Biochemist: Which surface of the target, a Streptomyces site-specific integrase, does this antibody Fv cover?

The target is: MPSRSWTLGEWLAYWLEHIVKPEREHNTYVKYESKVRLYLVPHLGKKSLVKLTPAQIRTFMAALRREKVGASARFEVLRVLRNALNRAMREELVTRNVALLVDMPKVSKDRGTAWNAREAIAFLRSVRAHRLYAACVLVPGPRPPAQ

The starting Fv is: VH: EVQLVQSGPELKKPGASVKVSCKASGYRVTFYNMNWVRQAPGQGLEWMGWIFMGDGDTTYADDFKGRFVFSLDTSVSTAYLQISSLKAEDTAVYYCERGPYPHNWGQGTLVTVSS VL: DIQVTQSPSSLSASVGDRVTITCITSTDIDKGLNWYQQKPGKVPKLLISGASKLQPGVPSRFSGSGSGTDFTLTISSLQPEDVATYYCLQDYSEPRTFGQGTKVEIK

In silico complex, binder last:
């Protein structure tokens, strides 16, 4: 199994500076760096790279959701983690990429060319119900119908 | 350039306390653990544990649980090792070390405990 | 805790000699072993990581081998500047543990 005791934070720092920065466009480096600094390191940085589990990543993703991090940002964070762990696997620091075992957050804008009518209707009803519910809570009275 | 600069030597009596500092620069300090390593005179190296510079979380090797306390001040990127109730056997050089890549060691801080 | 037993505790050899230093661990640590050189009055310097990965700037006469429980540092042709104490470190699990050290001297 793994030959060294990296933390995820230490690996992410190395990956950003010695792999992403010299091999990618500056804008890609800036995007990856921000997701690492703002989200990955504060939550997972001290975790052992080789002992990182899908459950720990799911707990992390749930924490981002509770902190009101948007679905698009959460998607990008998991994608960045997957990219970093793919490289760790190629460098033989881990035997598998455990971030691939965690489902991506649903991002409605980025689900191809168009939503089907059913998905669009469900989303609009969800948004409408939340607005009507908030109004009803502020003014005691009947709740809006669920749909 | 990665640099770890430690505070100067200390001469203390048994029962006193000491606080060694390790100022880090030249890298993303909050992404890394800072390790502490002890070397008694004429002896080998002992890993004492680490502090995560991102949030102050710590791990201590068993022999260093109790009188040895790691802390940090993120505003100045500095890790600290505090030793309370000093004993003669605490006489040693104390190193801070950043790993795993690249590895950098502080220059060491000699703490001498003598009656 | 993982015990690390390093041997010999000291050795004396001539310039040009092949020198070997051994570390044996109490449990399988895969390739989680590092080798350090500490010259008198200096801080330790990492030579080998991951049992066999030579660090940048380290002369090619240094090599490391092994996996599992048995590890070796080799100096293929001892030079005067190689007078030092050498340590292995198991970096597989916490607590991380150093070997006792091997003092290398020139005859």
């Amino acid at each position: 199994m793994p030959s060294r005791s990296w933390t995820l934070g230490e690996w992410l720092a190395y990956w950003l500076e010695h792999i992403v920065k010299p091999e990618r466009e500056h804008n890609t480096y800036v995007k990856y760096e921000s997701k690492v600094r703002l989200y990955l390191v504060p939550h997972l940085g001290k975790k052992s790279l080789v002992k990182l589990t899908p459950a720990q990543i799911r707990t992390f993703m749930a924490a981002l959701r509770r902190e009101k991090v948007g679905a698009s940002a959460r998607f990008e964070v998991l994608r960045v983690l997957r990219n970093a762990l793919n490289r760790a696997m190629r460098e033989e620091l881990v035997t598998r990429n455990v971030a691939l075992l965690v489902d991506m957050p649903k991002v409605s804008k980025d689900r191809g060319t168009a939503w089907n009518a059913r998905e669009a209707i469900a989303f609009l009803r969800s948004v409408r119900a939340h607005r009507l519910y908030a109004a009803c809570v502020l003014v005691p009275g009947p709740r809006p119908p669920a749909q | 350039e990665v640099q770890l600069v430690q505070s100067g030597p200390e001469l203390k009596k048994p029962g006193a306390s000491v606080k060694v500092s390790c100022k880090a620069s030249g890298y993303r300090v909050t992404f890394y653990n800072m390790n502490w390593v002890r070397q008694a005179p004429g002896q080998g190296l002992e890993w004492m544990g680490w502090i995560f510079m991102g949030d102050g979380d710590t791990t201590y090797a068993d022999d260093f649980k109790g009188r040895f306390v790691f802390s940090l001040d993120t505003s100045v990127s500095t890790a600290y090792l505090q030793i309370s109730s000093l004993k003669a056997e605490d006489t040693a050089v104390y190193y801070c070390e950043r790993g795993p890549y690249p590895h950098n060691w502080g220059q060491g801080t000699l703490v001498t405990v003598s009656s | 805790d993982i015990q690390v037993t390093q041997s010999p505790s000291s050795l004396s050899a001539s310039v040009g000699d092949r020198v070997t230093i051994t570390c044996i661990t109490s449990t399988d640590i895969d390739k989680g072993l590092n080798w350090y050189q500490q010259k008198p009055g200096k801080v330790p310097k990492l030579l080998i990581s991951g049992a066999s990965k030579l660090q940048p700037g380290v002369p090619s006469r240094f090599s490391g081998s092994g996996s599992g429980t048995d590890f070796t540092l080799t100096i293929s042709s001892l030079q005067p500047e190689d007078v030092a104490t050498y340590y292995c470190l198991q970096d597989y699990s916490e607590p991380r543990t150093f070997g006792q050290g091997t003092k290398v001297e020139i005859k």

Structural biologist: It covers the N-terminal loop and neighbouring helices. All structures and binding effects here are computed, not measured. HC and LC mark the binder's heavy and light chains, each numbered sequentially.

HC F31 rests against target A13, V36, R37 and V41, while HC P100 and Y101 meet target W6. HC R28 forms salt bridges with target E17 and E33, as do HC D55 and D57 with target K46. This design is our first reference, meaning the best so far, on which each variant is built.

Biochemist: What happens to binding with HC H103W + LC G50N?

Structural biologist: It is predicted to drop sharply. HC H103 has no stable target contact, and LC G50 only grazes target S3. Both side chains grow, but the variant cannot be placed reliably, and the contacts don't explain the loss.

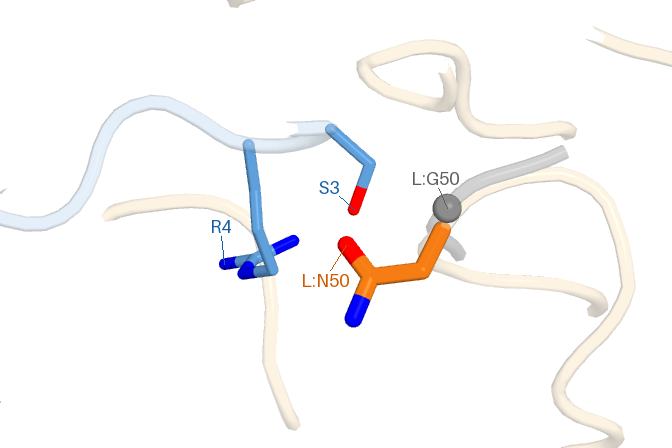
LC G50N overlaid on the reference pose near target S3 and R4, with the old side chain gray, the new orange and target residues blue. Throughout, dashed lines are the polar contacts of just the one model drawn; the description keeps to bonds found in a majority of the models.

Biochemist: Would you expect HC F31T + HC F52N + LC R96N to help engagement?

Structural biologist: No, I expect it to hinder engagement severely, and no dependable pose emerges. The HC F31 ring covers a largely nonpolar patch, HC F52 lies against target G45 and K46, and LC R96 brushes target S5. Replacing both rings with small polar groups probably sacrifices packing.

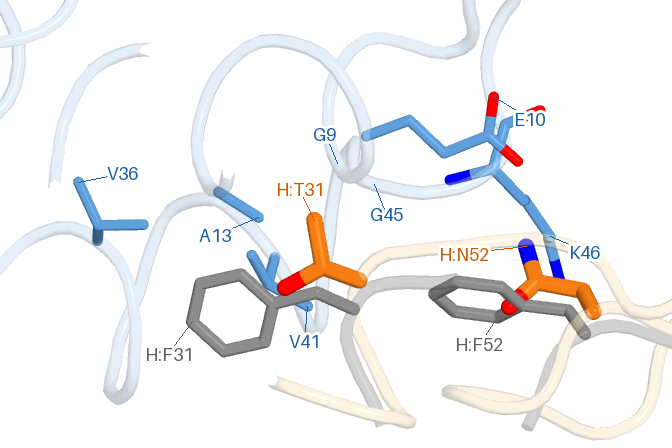
HC F31T + HC F52N on the reference pose, with target A13, V36, V41, G45 and K46.

Biochemist: Does HC N33G + LC G32E bind more tightly than the reference?

Structural biologist: No, far less tightly by prediction, with its placement uncertain. HC N33 has a backbone hydrogen bond with target E10, and LC G32 skims target R4. Glycine might loosen the HC loop, or glutamate might be costly to bury.

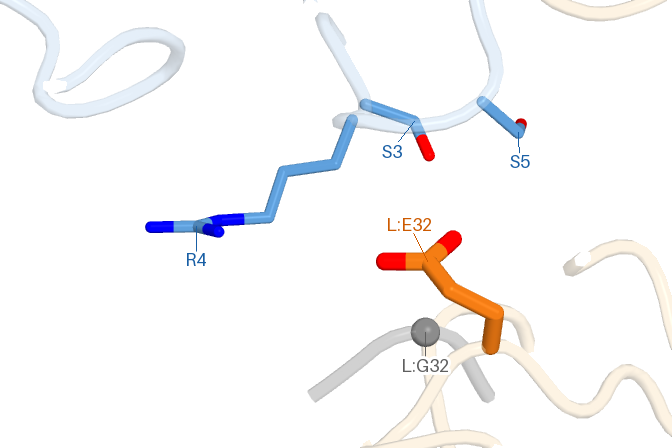
LC G32E beside target S3, R4 and S5.

Biochemist: After HC F31L + HC P100L + HC Y101L, is binding more or less avid?

Structural biologist: Much less avid, the prediction suggests, and no clear pose remains. In the reference, HC F31 covers the nonpolar patch, HC P100 meets target W6 and E10, and HC Y101 meets target W6 and Y14. Leucine is hydrophobic too, so ring shape may matter at some of these positions.

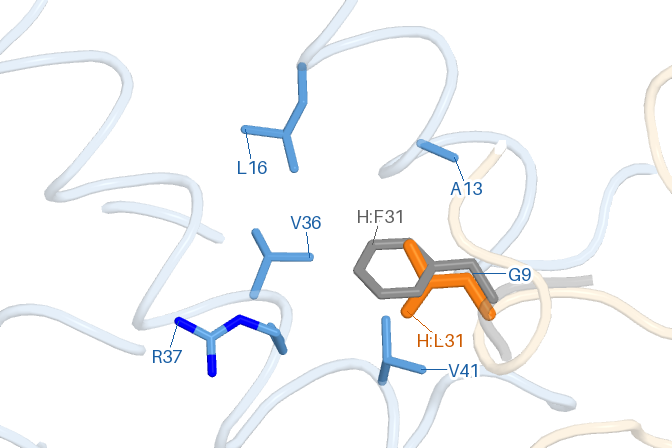
HC F31L on the reference pose, among target A13, V36, R37 and V41.

Biochemist: Does HC F31Y + LC G32F retain, exceed or fall short of the reference's binding?

Structural biologist: It exceeds it in the prediction and becomes the reference. HC Y31 keeps target A13, V36 and V41 and the backbone hydrogen bond to target E10, and adds target G9. LC F32 packs against target S3 and R4, where glycine hardly reaches. HC R28 also shifts its packing from target E33 to A13. Either new ring could improve the fit.

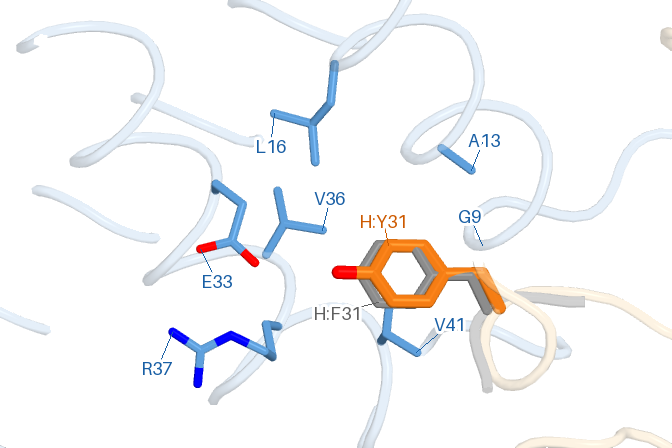
HC F31Y among target G9, A13, V36 and V41.

Biochemist: What happens with HC Y31N + HC Y32K + LC F32M?

Structural biologist: Predicted binding falls steeply, leaving no trustworthy pose. The mutations strip aromatic rings from the nonpolar patch, from target E10 and A13, and from target S3 and R4, respectively. Smaller or more flexible side chains presumably cover these surfaces poorly.

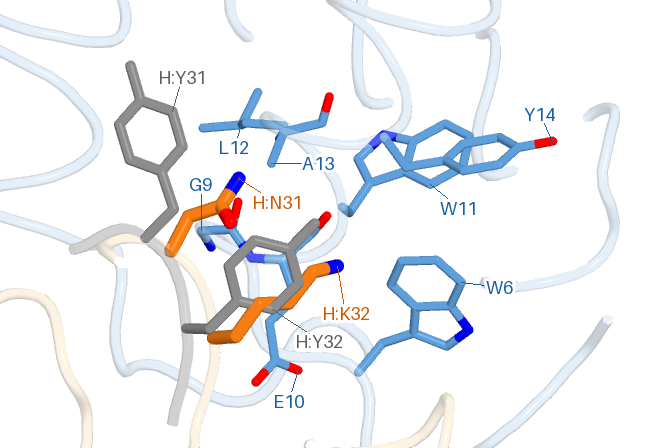
HC Y31N + HC Y32K on the reference pose, with target G9, E10, A13 and Y14.

Biochemist: Should HC M34L + HC G99P + HC P100G help the binder engage?

Structural biologist: Yes, it is expected to help, and it becomes the reference. Proline effectively moves back one place in CDR-H3: HC P99 presses on target E10, which glycine only grazed, while HC G100 largely releases target W6. HC 34 has no lasting contact either way.

Elsewhere, LC D30 gains a salt bridge to target R4 and LC F32 reaches target S5 and V50, although HC Y31 loses its backbone hydrogen bond and HC R28 leaves target A13. The reshaped loop may seat the light chain better.

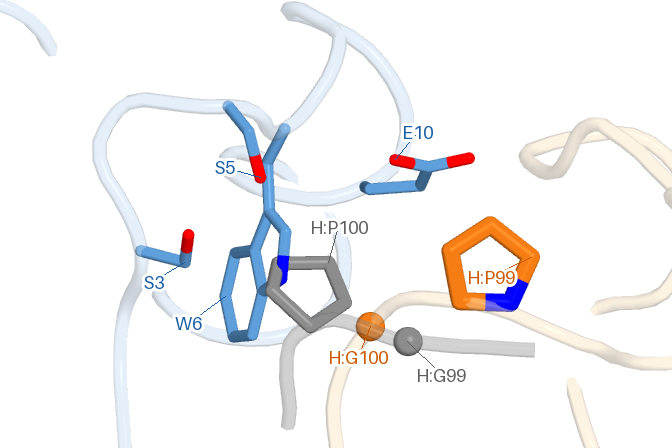
HC G99P + HC P100G near target W6 and E10.

Biochemist: Does HC Y31L + LC D30A + LC S49N bind more tightly than that?

Structural biologist: No, its computed binding is far weaker and its pose unresolved. HC 31 loses its ring, and alanine cannot maintain the LC D30 salt bridge to target R4. Either could be costly. LC S49, in the framework, has no consistent target contact.

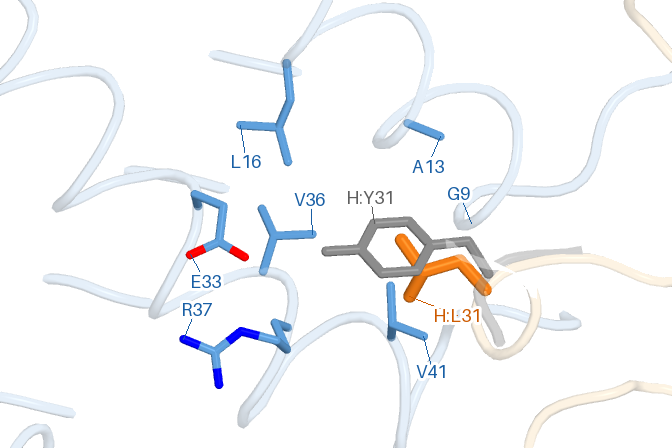
HC Y31L on the reference pose, facing target G9, A13, V36, R37 and V41.

Biochemist: After HC Y101E + LC D30N, does it bind more or less avidly?

Structural biologist: Far less avidly, as modelled, with no settled pose. HC Y101 sits against target W6, Y14 and H18, an aromatic cluster that probably suits a carboxylate poorly. LC D30N also removes the charge paired with target R4.

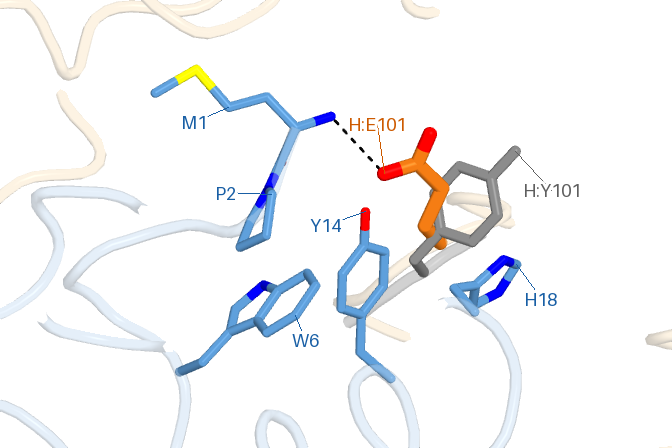
HC Y101E beside target W6, Y14 and H18.

Biochemist: Does LC Y92L + LC R96K match, exceed or fall short of the reference?

Structural biologist: It exceeds it in predicted binding and is carried forward. LC Y92 only brushes target K51, whereas LC L92 makes a backbone hydrogen bond to it. LC K96 gives up a marginal contact with target S5. Leucine's side chain cannot hydrogen-bond, so any benefit from it may come through backbone positioning.

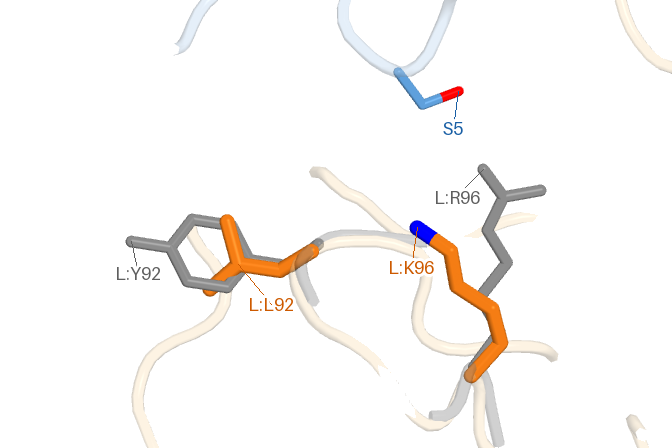
LC Y92L + LC R96K with target S5.

Biochemist: What happens to binding with HC G100P + LC S93D?

Structural biologist: It is predicted to go down a long way. HC P100 restores packing against target W6 and E10, LC D93 turns a glancing contact with target K51 into a salt bridge, and HC Y101 reaches target M1. However, target E10 loses its hydrogen bond with HC N33 and its packing with HC P99. Consecutive prolines may stiffen the loop unfavorably, outweighing the added contacts.

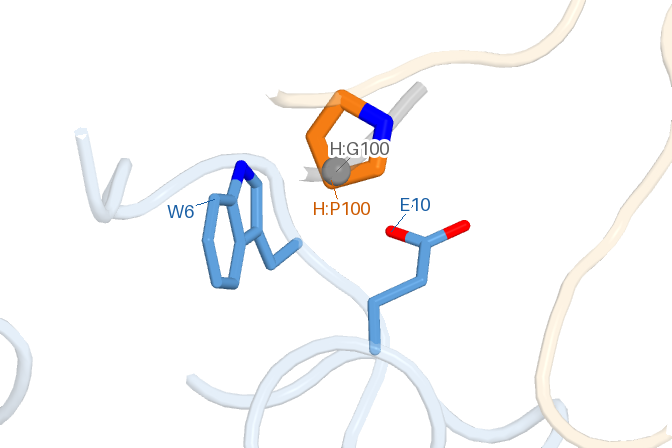
HC G100P beside target W6 and E10.

Biochemist: Would you expect HC P99L + HC Y101S + LC K53R to help?

Structural biologist: No, I expect it to hinder engagement greatly. HC L99 meets target W6 instead of E10. HC S101 keeps target W6 and Y14 and hydrogen-bonds to the target M1 backbone, but loses target H18. LC R53 packs against target M1 and bonds to the target P2 backbone, both of which lysine only skimmed. Gains at a probably mobile terminus seem poor compensation for lost helix contacts.

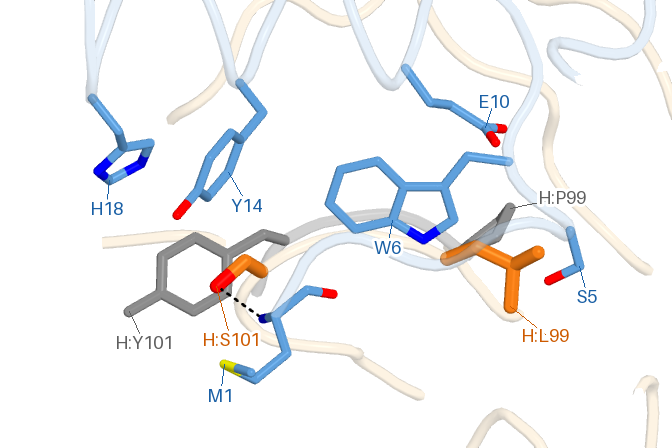
HC P99L + HC Y101S with target M1, W6, E10, Y14 and H18.

Biochemist: Does LC F32K + LC L54R + LC D91Q bind more tightly than the reference?

Structural biologist: No, much less tightly by prediction, and without a reliable pose. LC F32 covers target R4, S5 and V50, LC D91 hydrogen-bonds to target S5, and LC L54 scarcely meets target M1. Each mutation makes the light chain more positive, which may repel target R4, besides disturbing those contacts.

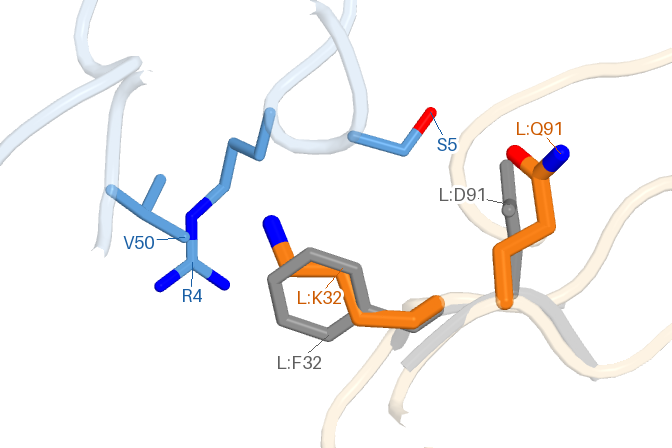
LC F32K + LC D91Q on the reference pose, with target R4, S5 and V50.

Biochemist: After HC Y101F + LC D91M, is binding more or less avid?

Structural biologist: Far less avid, the prediction indicates, and the placement is uncertain. Phenylalanine keeps the ring that faces target W6, Y14 and H18 but lacks the hydroxyl, while methionine removes the carboxylate beside target S5. Either polar group could matter, and this pairing cannot separate them.

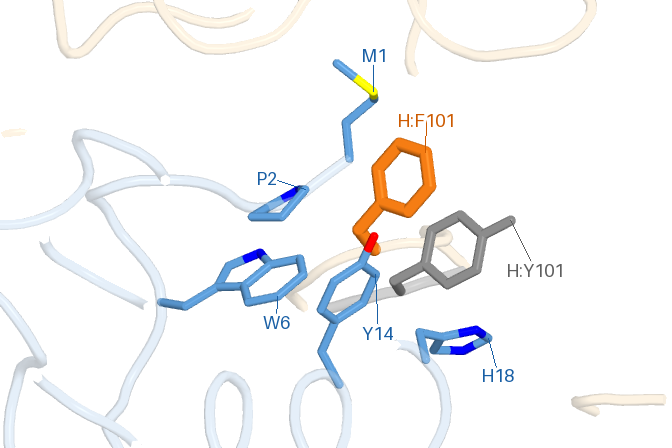
HC Y101F on the reference pose, near target W6, Y14 and H18.

Biochemist: Which design is best overall?

Structural biologist: The one carrying HC F31Y + HC M34L + HC G99P + HC P100G + LC G32F + LC Y92L + LC R96K, with predicted binding far better than the starting Fv's.

Its sequence is: VH: EVQLVQSGPELKKPGASVKVSCKASGYRVTYYNLNWVRQAPGQGLEWMGWIFMGDGDTTYADDFKGRFVFSLDTSVSTAYLQISSLKAEDTAVYYCERPGYPHNWGQGTLVTVSS VL: DIQVTQSPSSLSASVGDRVTITCITSTDIDKFLNWYQQKPGKVPKLLISGASKLQPGVPSRFSGSGSGTDFTLTISSLQPEDVATYYCLQDLSEPKTFGQGTKVEIK

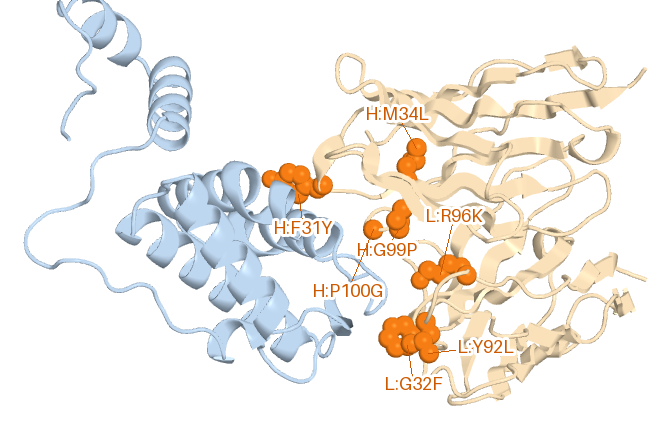
The final complex, with the target pale blue, the binder pale orange and side chains that differ from the start as orange spheres.

Biochemist: So what does this target want from a binder?

Structural biologist: The mutations come in groups, so individual preferences are inferences. The predictions favor aromatic rings: tyrosine or phenylalanine at HC 31 against target A13, V36 and V41, tyrosine at HC 101 against target W6, Y14 and H18, and phenylalanine at LC 32 over target R4, S5 and V50. They also favor holding target E10 with HC Y32, N33 and P99, with glycine at HC 100.

Around that core, they favor complementary charges: HC R28 for target E17 and E33, HC D55 and D57 alongside HC F52 for target K46, and LC D30 for target R4. LC D91 and L92 supply hydrogen bonds to target S5 and K51. They disfavor swapping the interface rings for small, aliphatic or charged side chains, removing the LC 30 or 91 aspartates, and placing prolines at both HC 99 and 100.